# Side-chain replacements in a minibinder against a Meiothermus (2Fe-2S)-binding protein

The target is a (2Fe-2S)-binding protein from an unclassified Meiothermus, possibly one domain of it.

Target sequence: MTPPLACRSNHALGKPVKLVTVKSLLTYEALARLEPGDSFFFCPAAGCEVVYYSSRQAFTTDDLRVKVYPKDPSGEVPLCYCFGWTRAKLEEQIKSGFVHAVQDIRAHIQAKRCACELRNPQGACCLGNVEAYIRQRGEA

Starting binder: NERKVDEAIVEVIKANAPAPLADEAAVFAIRLEYEIEERGEEVDLDRFRRALLEKIERLKRRQ

Folding the sequences together gives this model.
């Protein structure tokens, strides 16, 4: 088990990410530079352009095929890439007073329609992003 | 072998895919590798290269 490695740009502890996730979300040009023997981490800091890094490499938002939550603040960037939940869609539900995003995502996961290791830059279930967003909005 | 599969992806795409199609071809290749490994199988490089080349040719014909 590789200990967490802090992001050199902002010193936040990164989260381990599977190589298949990194490979899936890098552009073709960035993939050619990837060292597959390295252990990679996802940098979670919103203001930091580094997305993936190892002891030897770093890939920035320009090296990815998709806009990255939480890096890009646009309302159109998904929190849930598999099922298309964006900040904008969540804000619409919150404003309406009827939030069903979490229930809908759970239904899709139970039906085995999730491919988060291939689609989510974080390499993890996107439900966590959506739940955290709704929670933070409730605290504000 | 992760390195040999990665090398095959880059080599086949570099030789055969127009630049606008390279990312889509790479996504296909990586998804195929993942599906094979999820079944507990090893990637047969010859078959993998042929499947990727076939996909690239289909992408070109879509144009």
């Amino acid at each position: 088990m590789t200990p967490p490695l802090a992001c050199r740009s902002n010193h936040a502890l990164g989260k381990p990410v599977k190589l298949v996730t990194v490979k899936s979300l890098l552009t073709y040009e960035a993939l050619a530079r990837l060292e597959p023997g390295d252990s990679f981490f996802f940098c979670p800091a919103a203001g930091c352009e580094v997305v993936y890094y190892s002891s030897r490499q770093a890939f920035t938002t320009d090296d990815l095929r998709v806009k990255v939550y939480p890096k890009d603040p646009s309302g159109e960037v998904p929190l849930c890439y598999c099922f298309g939940w964006t900040r904008a869609k969540l804000e619409e539900q919150i404003k309406s007073g009827f939030v069903h995003a979490v229930q809908d995502i759970r239904a899709h996961i139970q039906a085995k329609r999730c491919a988060c290791e291939l689609r989510n830059p974080q390499g993890a279930c996107c439900l966590g992003n959506v739940e955290a967003y709704i929670r933070q909005r409730g605290e504000a | 072998n992760e390195r040999k599969v990665d090398e095959a992806i880059v080599e086949v795409i570099k030789a055969n895919a127009p630049a606008p199609l390279a990312d889509e071809a790479a996504v296909f290749a990586i998804r195929l590798e993942y599906e094979i490994e999820e079944r507990g199988e090893e990637v047969d490089l010859d078959r993998f290269r042929r499947a990727l080349l076939e996909k690239i040719e289909r992408l070109k014909r879509r144009q």

All structures and binding outcomes here are computational predictions, and none has been measured.

## Mutant 1: Asp23 to Ser, Tyr34 to Asn

Both replacements lie in the binder's second helix. Asp23 rests against target Thr27 and Arg65 and hydrogen-bonds to the backbone of target Tyr28. Tyr34 covers target Val20 and Leu118 and hydrogen-bonds to target Glu117.

The mutant ranks worse than the starting design, which is kept. No reliable binding mode emerges. The shorter side chains may fall short of their partners, but their effects cannot be separated.

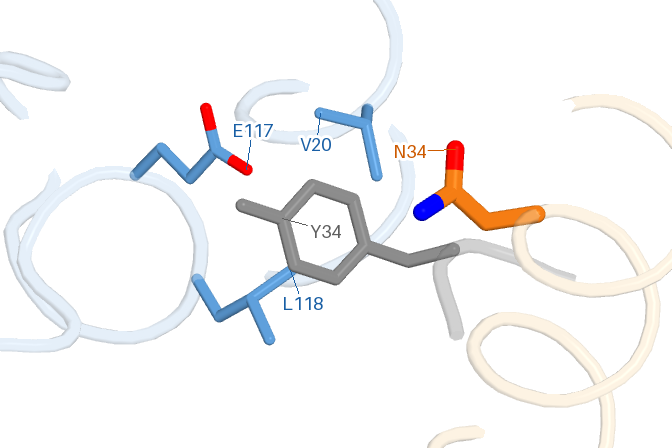
Tyr34 to Asn near target Val20, Glu117 and Leu118, with the old side chain gray, the new one orange and target residues blue. Only one of the repeated predictions is pictured each time, with dashes for its possible hydrogen bonds; the description keeps to bonds found in a majority of the models.

## Mutant 2: Ile30 to Val

Binder Ile30, in the second helix, lies against Lys23 and Ser24 of a target helix. Valine keeps its branched shape with one carbon fewer.

This mutant comes out ahead in the prediction and becomes the best design so far. Val30 holds the same contacts. Elsewhere, binder Glu2 reaches target Pro36, and binder Arg31 is no longer close to the like-charged target Arg119. The gain may come from a small shift in seating.

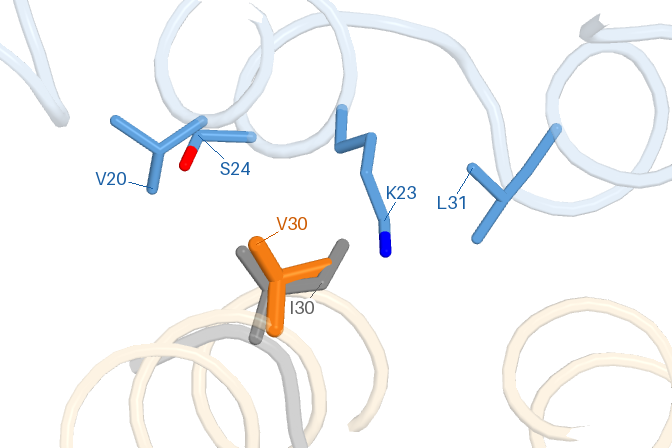
Ile30 to Val among target Val20, Lys23, Ser24 and Leu31.

## Mutant 3: Asp6 to Asn, Ala19 to Pro

Asp6, in the binder's first helix, forms a salt bridge with target Lys23 and touches target Leu31. Ala19, at the start of the second helix, has no lasting contact with the target.

The pair ranks better, and both replacements are carried forward. Asn6 only grazes target Lys23, Leu31, Leu34 and Pro36, Pro19 stays clear, and binder Arg31 is again near target Arg119. These contacts do not explain the gain. Proline often suits the start of a helix, but neither replacement is isolated.

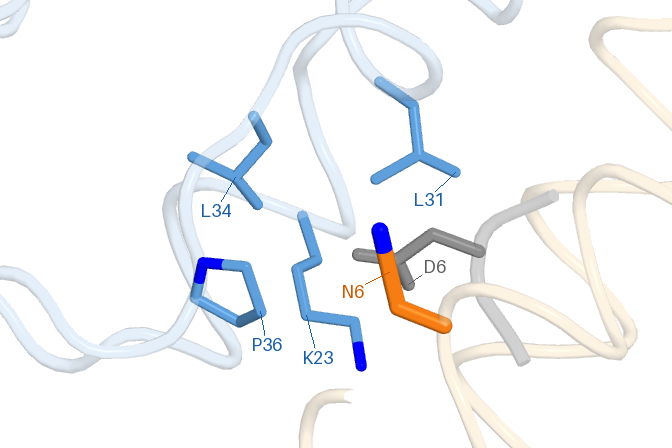
Asp6 to Asn near target Lys23, Leu31, Leu34 and Pro36.

## Mutant 4: Asp23 to Ala

Alanine removes the carboxylate from binder Asp23, which sits by target Thr27 and Arg65 and bonds to the backbone of target Tyr28.

The result ranks far worse and is dropped. Ala23 makes no consistent contact, and binder Val10 loses its packing against target Tyr28. The aspartate probably anchors this part of the interface by accepting a backbone hydrogen bond beside a positive charge, which a methyl group cannot do.

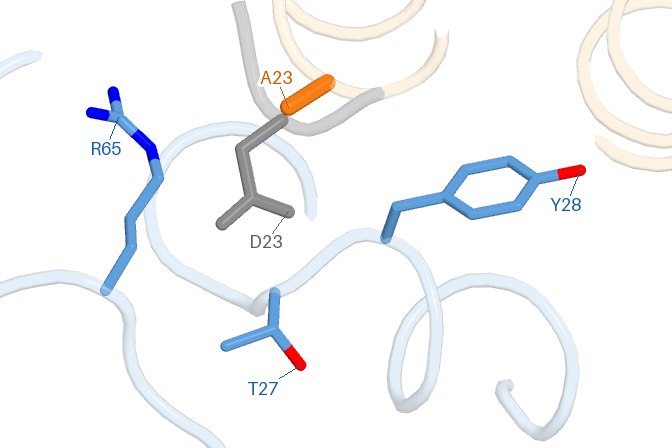
Asp23 to Ala beside target Thr27, Tyr28 and Arg65.

## Mutant 5: Ala22 to Phe, Glu38 to Gln

Both positions are in the binder's second helix. Ala22 touches target Tyr28, while Glu38 has no regular partner on the target.

The prediction puts this mutant ahead, making it the best design so far. Phe22 also lies against target Tyr28, Gln38 remains free, and a salt bridge between binder Glu2 and target Lys23 disappears. A larger nonpolar side chain plausibly covers the tyrosine better, although the loss of charge at position 38 may contribute.

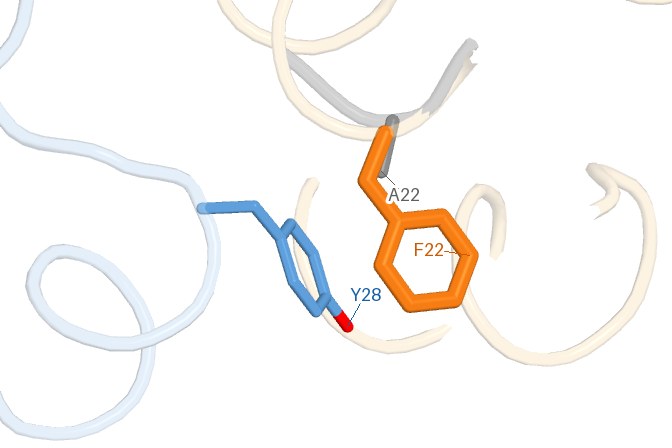
Ala22 to Phe next to target Tyr28.

## Mutant 6: Val10 to Trp, Glu33 to Tyr

Val10, in the binder's first helix, nestles against target Tyr28 and Ala32 and shares a backbone hydrogen bond with that tyrosine. Glu33, in the second helix, forms a salt bridge with target Lys23.

This combination falls far behind in the prediction and is discarded. The model cannot place the binder with confidence. Tryptophan may be too bulky for the valine's space, though the salt bridge is removed at the same time.

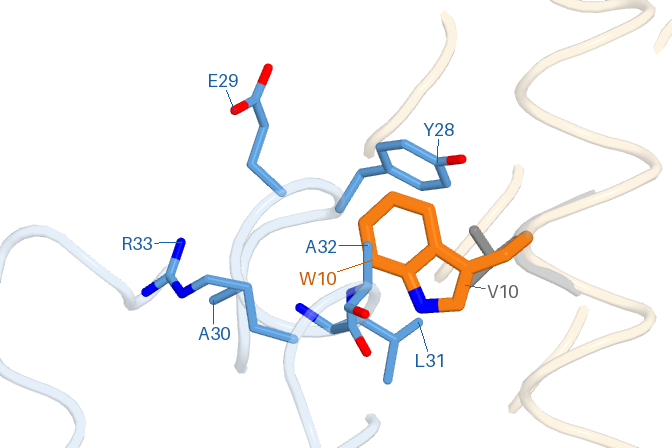
Val10 to Trp, overlaid on the earlier pose, near target Tyr28, Leu31 and Ala32.

## Mutant 7: Glu33 to Asn

Binder Glu33, which pairs with target Lys23, becomes a shorter, neutral residue.

Alone, this replacement ranks far worse, so Glu33 stays. No dependable pose is found. Losing the charge pair may matter, but asparagine is also a poor helix former and could unsettle the helix that faces the target.

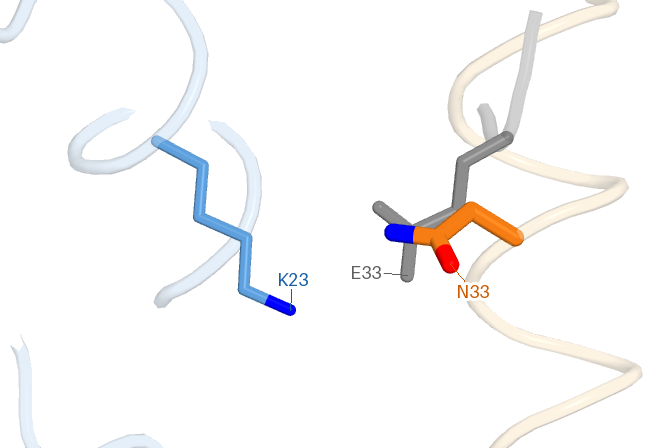
Glu33 to Asn beside target Lys23.

## Mutant 8: Arg31 to Ile, Glu33 to Tyr

In the binder's second helix, Arg31 only brushes target Leu118, and Glu33 makes the salt bridge to target Lys23.

The ranking is essentially unchanged, and neither replacement is adopted. Ile31 and Tyr33 touch those same partners lightly. Binder Glu2 now pairs with target Lys23, and binder Tyr34 gains packing against target Glu117, which may compensate. The Glu33 salt bridge is thus dispensable in this setting, casting more suspicion on Trp10 in mutant 6.

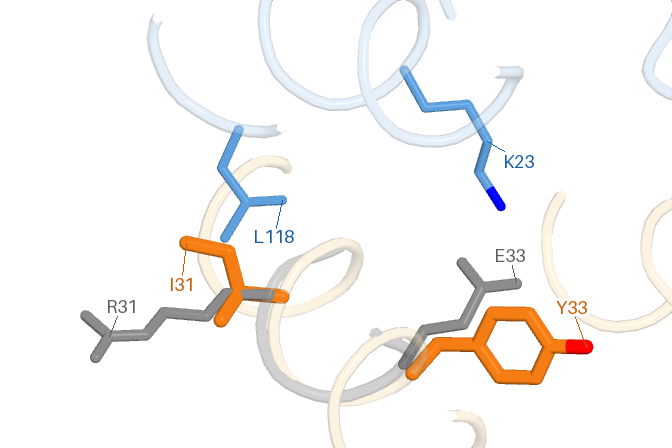
Arg31 to Ile and Glu33 to Tyr near target Leu118 and Lys23.

## Mutant 9: Ile13 to Tyr

Ile13, in the binder's first helix, presses against target Tyr28. The replacement puts a larger, aromatic side chain there.

It comes out far behind and is not kept. Tyr13 hardly reaches target Tyr28, and the backbone hydrogen bonds linking binder Val10 to target Tyr28 and binder Asn6 to target Leu31 are lost. Binder Glu2 and Asn6 gain contacts with target Lys23. The ring probably fits poorly and shifts the first helix.

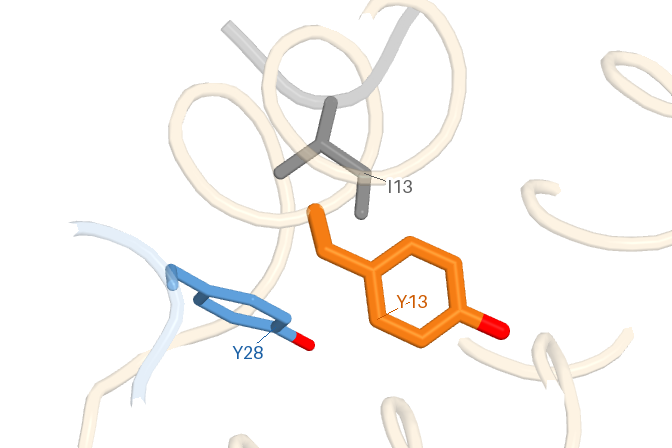
Ile13 to Tyr next to target Tyr28.

## Mutant 10: Asp23 to Trp, Tyr34 to Leu

These replacements remove the hydrogen-bonding groups that binder Asp23 offers to the backbone of target Tyr28 and binder Tyr34 offers to target Glu117.

The mutant ranks far worse than the best design so far and is set aside. Its placement is unresolved. Losing Asp23 could suffice, judging by mutant 4, so the effect of Leu34 is unknown.

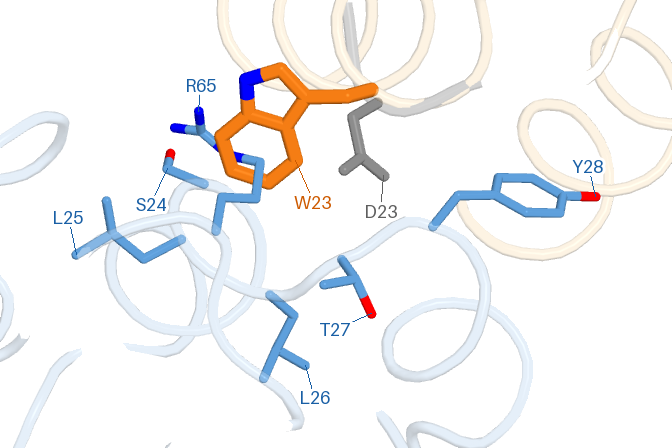
Asp23 to Trp, overlaid on the earlier pose, near target Thr27, Tyr28 and Arg65.

## Mutant 11: Arg3 to Met, Val10 to Thr

Binder Arg3, early in the first helix, forms a salt bridge with target Glu35 and lies against target Pro36, close to the like-charged target Arg56. Binder Val10 contacts target Tyr28 and Ala32.

A much worse ranking follows, and the pair is dropped. The binder docks differently, with Met3 against target Phe83, His108 and Arg113, and Thr10 out of regular contact. Removing a charge pair and putting a hydroxyl into a nonpolar contact could each disfavor the original site.

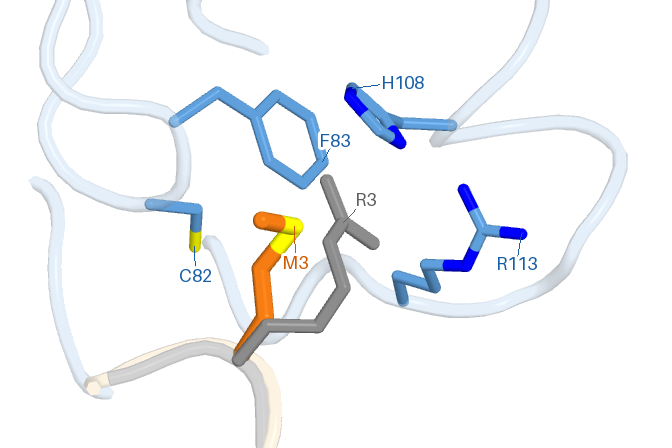
Arg3 to Met, with the earlier binder overlaid on the mutant's pose, near target Phe83, His108 and Arg113.

## Mutant 12: Ile13 to Val, Arg31 to Asn

Binder Ile13 lies against target Tyr28, and binder Arg31 skims target Leu118. Both become smaller.

In the prediction this mutant lands far behind, and it goes no further. It has no well-defined pose. Valine may cover the tyrosine less fully, or asparagine may weaken the second helix; the pair does not distinguish these.

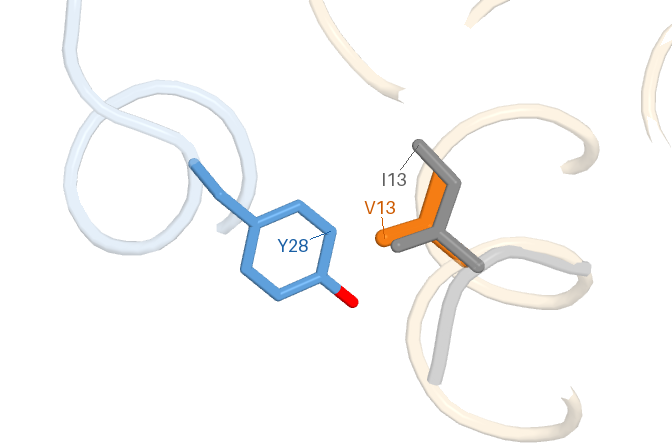
Ile13 to Val, overlaid on the earlier pose, beside target Tyr28.

## Mutant 13: Phe22 to Leu

Binder Phe22, which rests on target Tyr28, becomes aliphatic while remaining large and nonpolar.

The two designs rank about equally, and Phe22 is retained. Leu22 still meets target Tyr28, although binder Val10 loses its packing there and binder Asn6 loses its bond to the backbone of target Leu31. An aromatic ring appears unnecessary at this position.

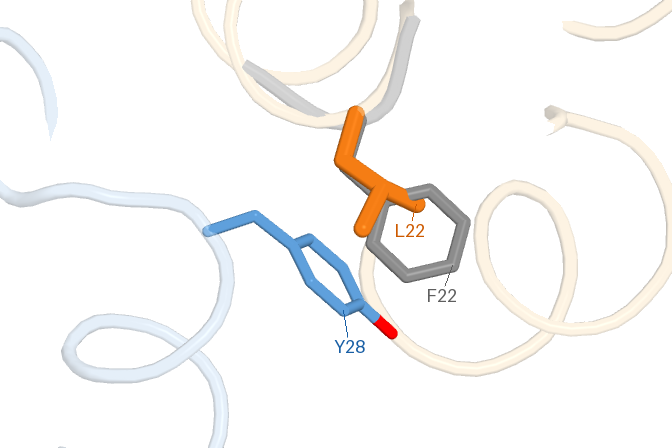
Phe22 to Leu next to target Tyr28.

## Mutant 14: Asn6 to Asp, Tyr34 to Asp

In the best design so far, binder Asn6 hydrogen-bonds to the backbone of target Leu31. Binder Tyr34 spans target Val20, Leu118 and Glu117.

With both turned to aspartate, the design ranks far worse and is discarded. No convincing complex is predicted. Asp6 was present in the starting design, so Asp34 is the likelier cause: it would bring a negative charge to a nonpolar patch beside a glutamate.

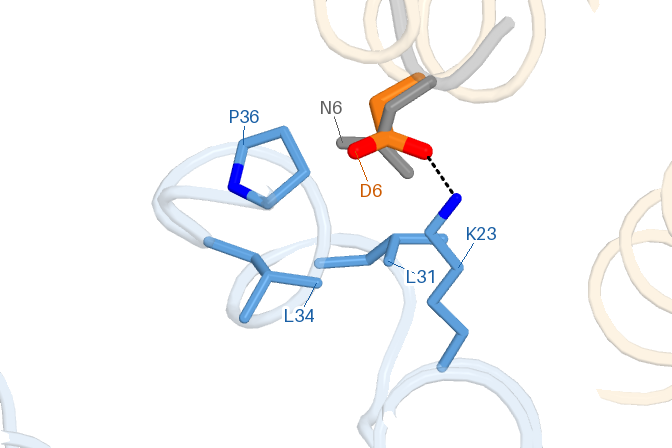
Asn6 to Asp near target Lys23, Leu31, Leu34 and Pro36.

## Mutant 15: Val30 to Ile

Binder Val30, against target Lys23 and Ser24, returns to the original isoleucine.

The prediction shows no clear difference, so Val30 stays. Ile30 keeps both contacts and also reaches target Leu31. Valine's advantage in mutant 2 may therefore depend on the surrounding sequence, and either residue fits here.

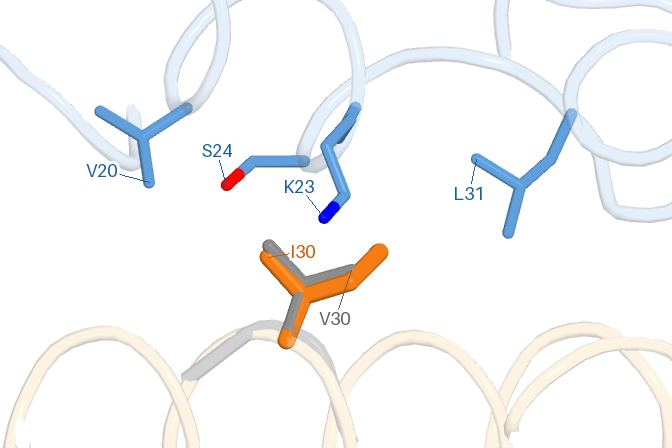
Val30 to Ile among target Val20, Lys23, Ser24 and Leu31.

## Mutant 16: Asn6 to Asp, Lys55 to Glu

Binder Asn6 bonds to the backbone of target Leu31. Lys55, in the binder's third helix, makes no sustained contact with the target.

This mutant ranks level with the best design so far and is not adopted. Asp6 forms a salt bridge with target Lys23 and touches target Pro36, while Glu55 stays clear. One polar interaction seems to substitute for another, which further implicates Asp34 in mutant 14.

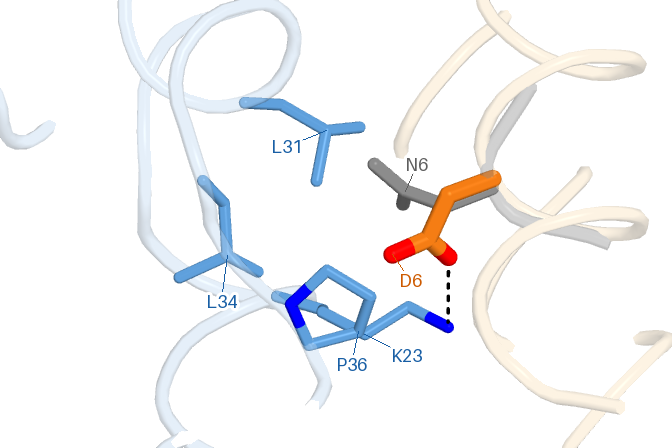
Asn6 to Asp beside target Lys23, Leu31, Leu34 and Pro36.

## Mutant 17: Arg3 to Ala, Ile13 to Ala

Two side chains of the binder's first helix are trimmed: Arg3, which meets target Glu35 and Pro36, and Ile13, which meets target Tyr28.

The mutant comes out far behind and is dropped. The binder takes another pose, with Ala3 against target Phe83 and Arg113, and Ala13 without a stable partner. The helix probably loses its hold at both positions, though their shares are unknown.

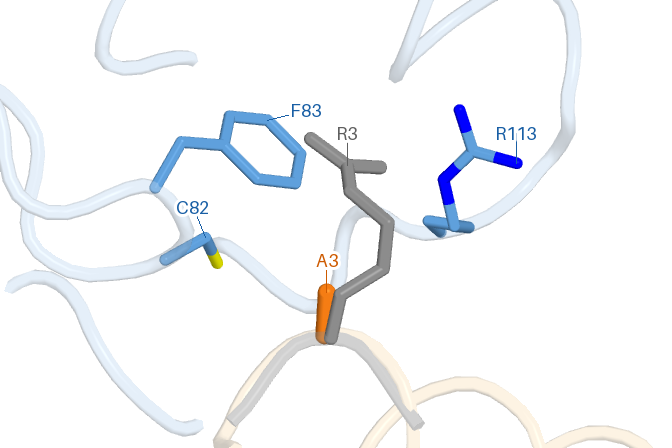
Arg3 to Ala, with the earlier binder overlaid on the mutant's pose, near target Cys82, Phe83 and Arg113.

## Mutant 18: Asn6 to Gly, Ile13 to Tyr

Binder Asn6 gives up the side chain that bonds to the backbone of target Leu31, and binder Ile13, against target Tyr28, becomes aromatic.

Together they rank far worse, and neither is kept. The binder's position is uncertain. Tyr13 alone was costly in mutant 9, so any further harm from a flexible glycine in the helix cannot be judged.

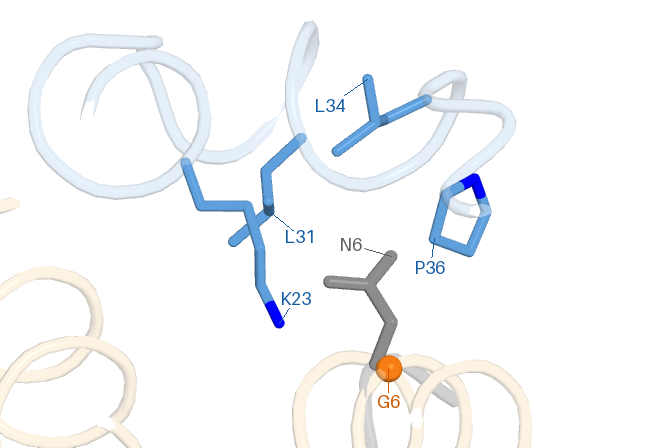
Asn6 to Gly, overlaid on the earlier pose, near target Lys23, Leu31, Leu34 and Pro36.

## Mutant 19: Arg3 to Lys, Phe22 to Pro

Binder Arg3 pairs with target Glu35 and touches target Pro36, while binder Phe22 lies against target Tyr28.

The prediction places this mutant far behind, leaving the best design so far unchanged. No trustworthy pose results. Lysine preserves the charge, so suspicion falls more on proline, which could distort the helix next to binder Asp23. Neither replacement is tested alone.

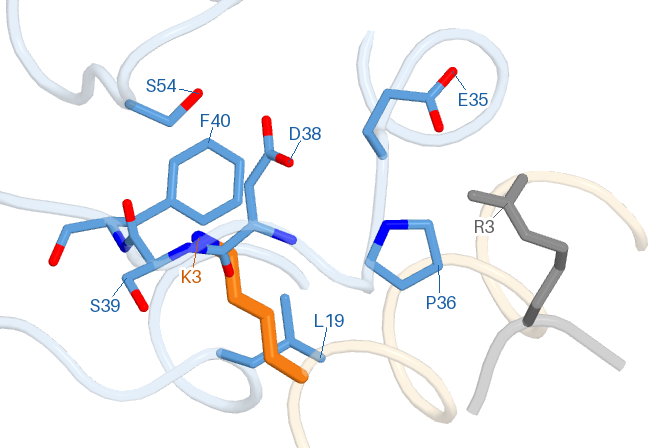
Arg3 to Lys, overlaid on the earlier pose, near target Glu35 and Pro36.

## The resulting design and what the target favors

Mutant 5 is the best design overall. It carries Asp6 to Asn, Ala19 to Pro, Ala22 to Phe, Ile30 to Val and Glu38 to Gln, ranks far better than the start, and has a confidently predicted interface.

Final binder: NERKVNEAIVEVIKANAPPPLFDEAAVFAVRLEYEIEQRGEEVDLDRFRRALLEKIERLKRRQ

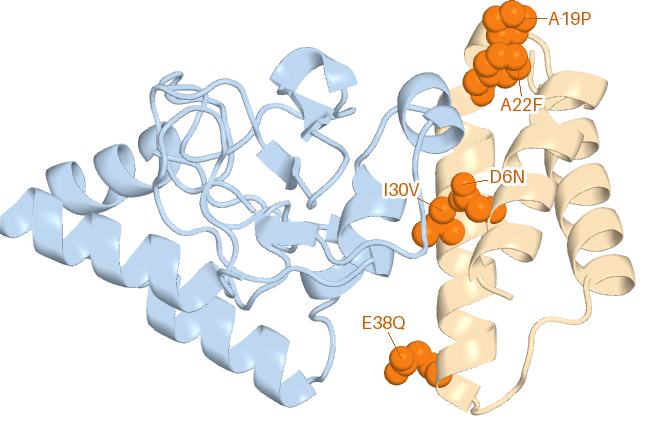
The final complex, with the target pale blue, the binder pale orange and the side chains that differ from the start as orange spheres.

The predictions favor a close, nonpolar fit around target Tyr28: valine at binder position 10, isoleucine at 13, and phenylalanine or leucine at 22. Beside these, they favor aspartate at 23, bonded to that tyrosine's backbone near target Arg65, which binder Val27 also touches. Single replacements give the firmest support to Ile13 and Asp23.

At the edges, they favor Arg3 facing target Glu35 and Pro36, and Tyr34 over target Val20, Leu118 and Glu117, although both binder positions were varied only in pairs. Around target Lys23, the binder accepts asparagine or aspartate at 6 and valine or isoleucine at 30. Glutamate is the safer choice at 33, where tyrosine was tolerated alongside Ile31.

The predictions argue against tyrosine at binder position 13, alanine at 23 and asparagine at 33. On evidence from paired replacements, they also discourage bulk or polarity at 10, smaller residues at 13, proline at 22 and short polar or acidic side chains at 34.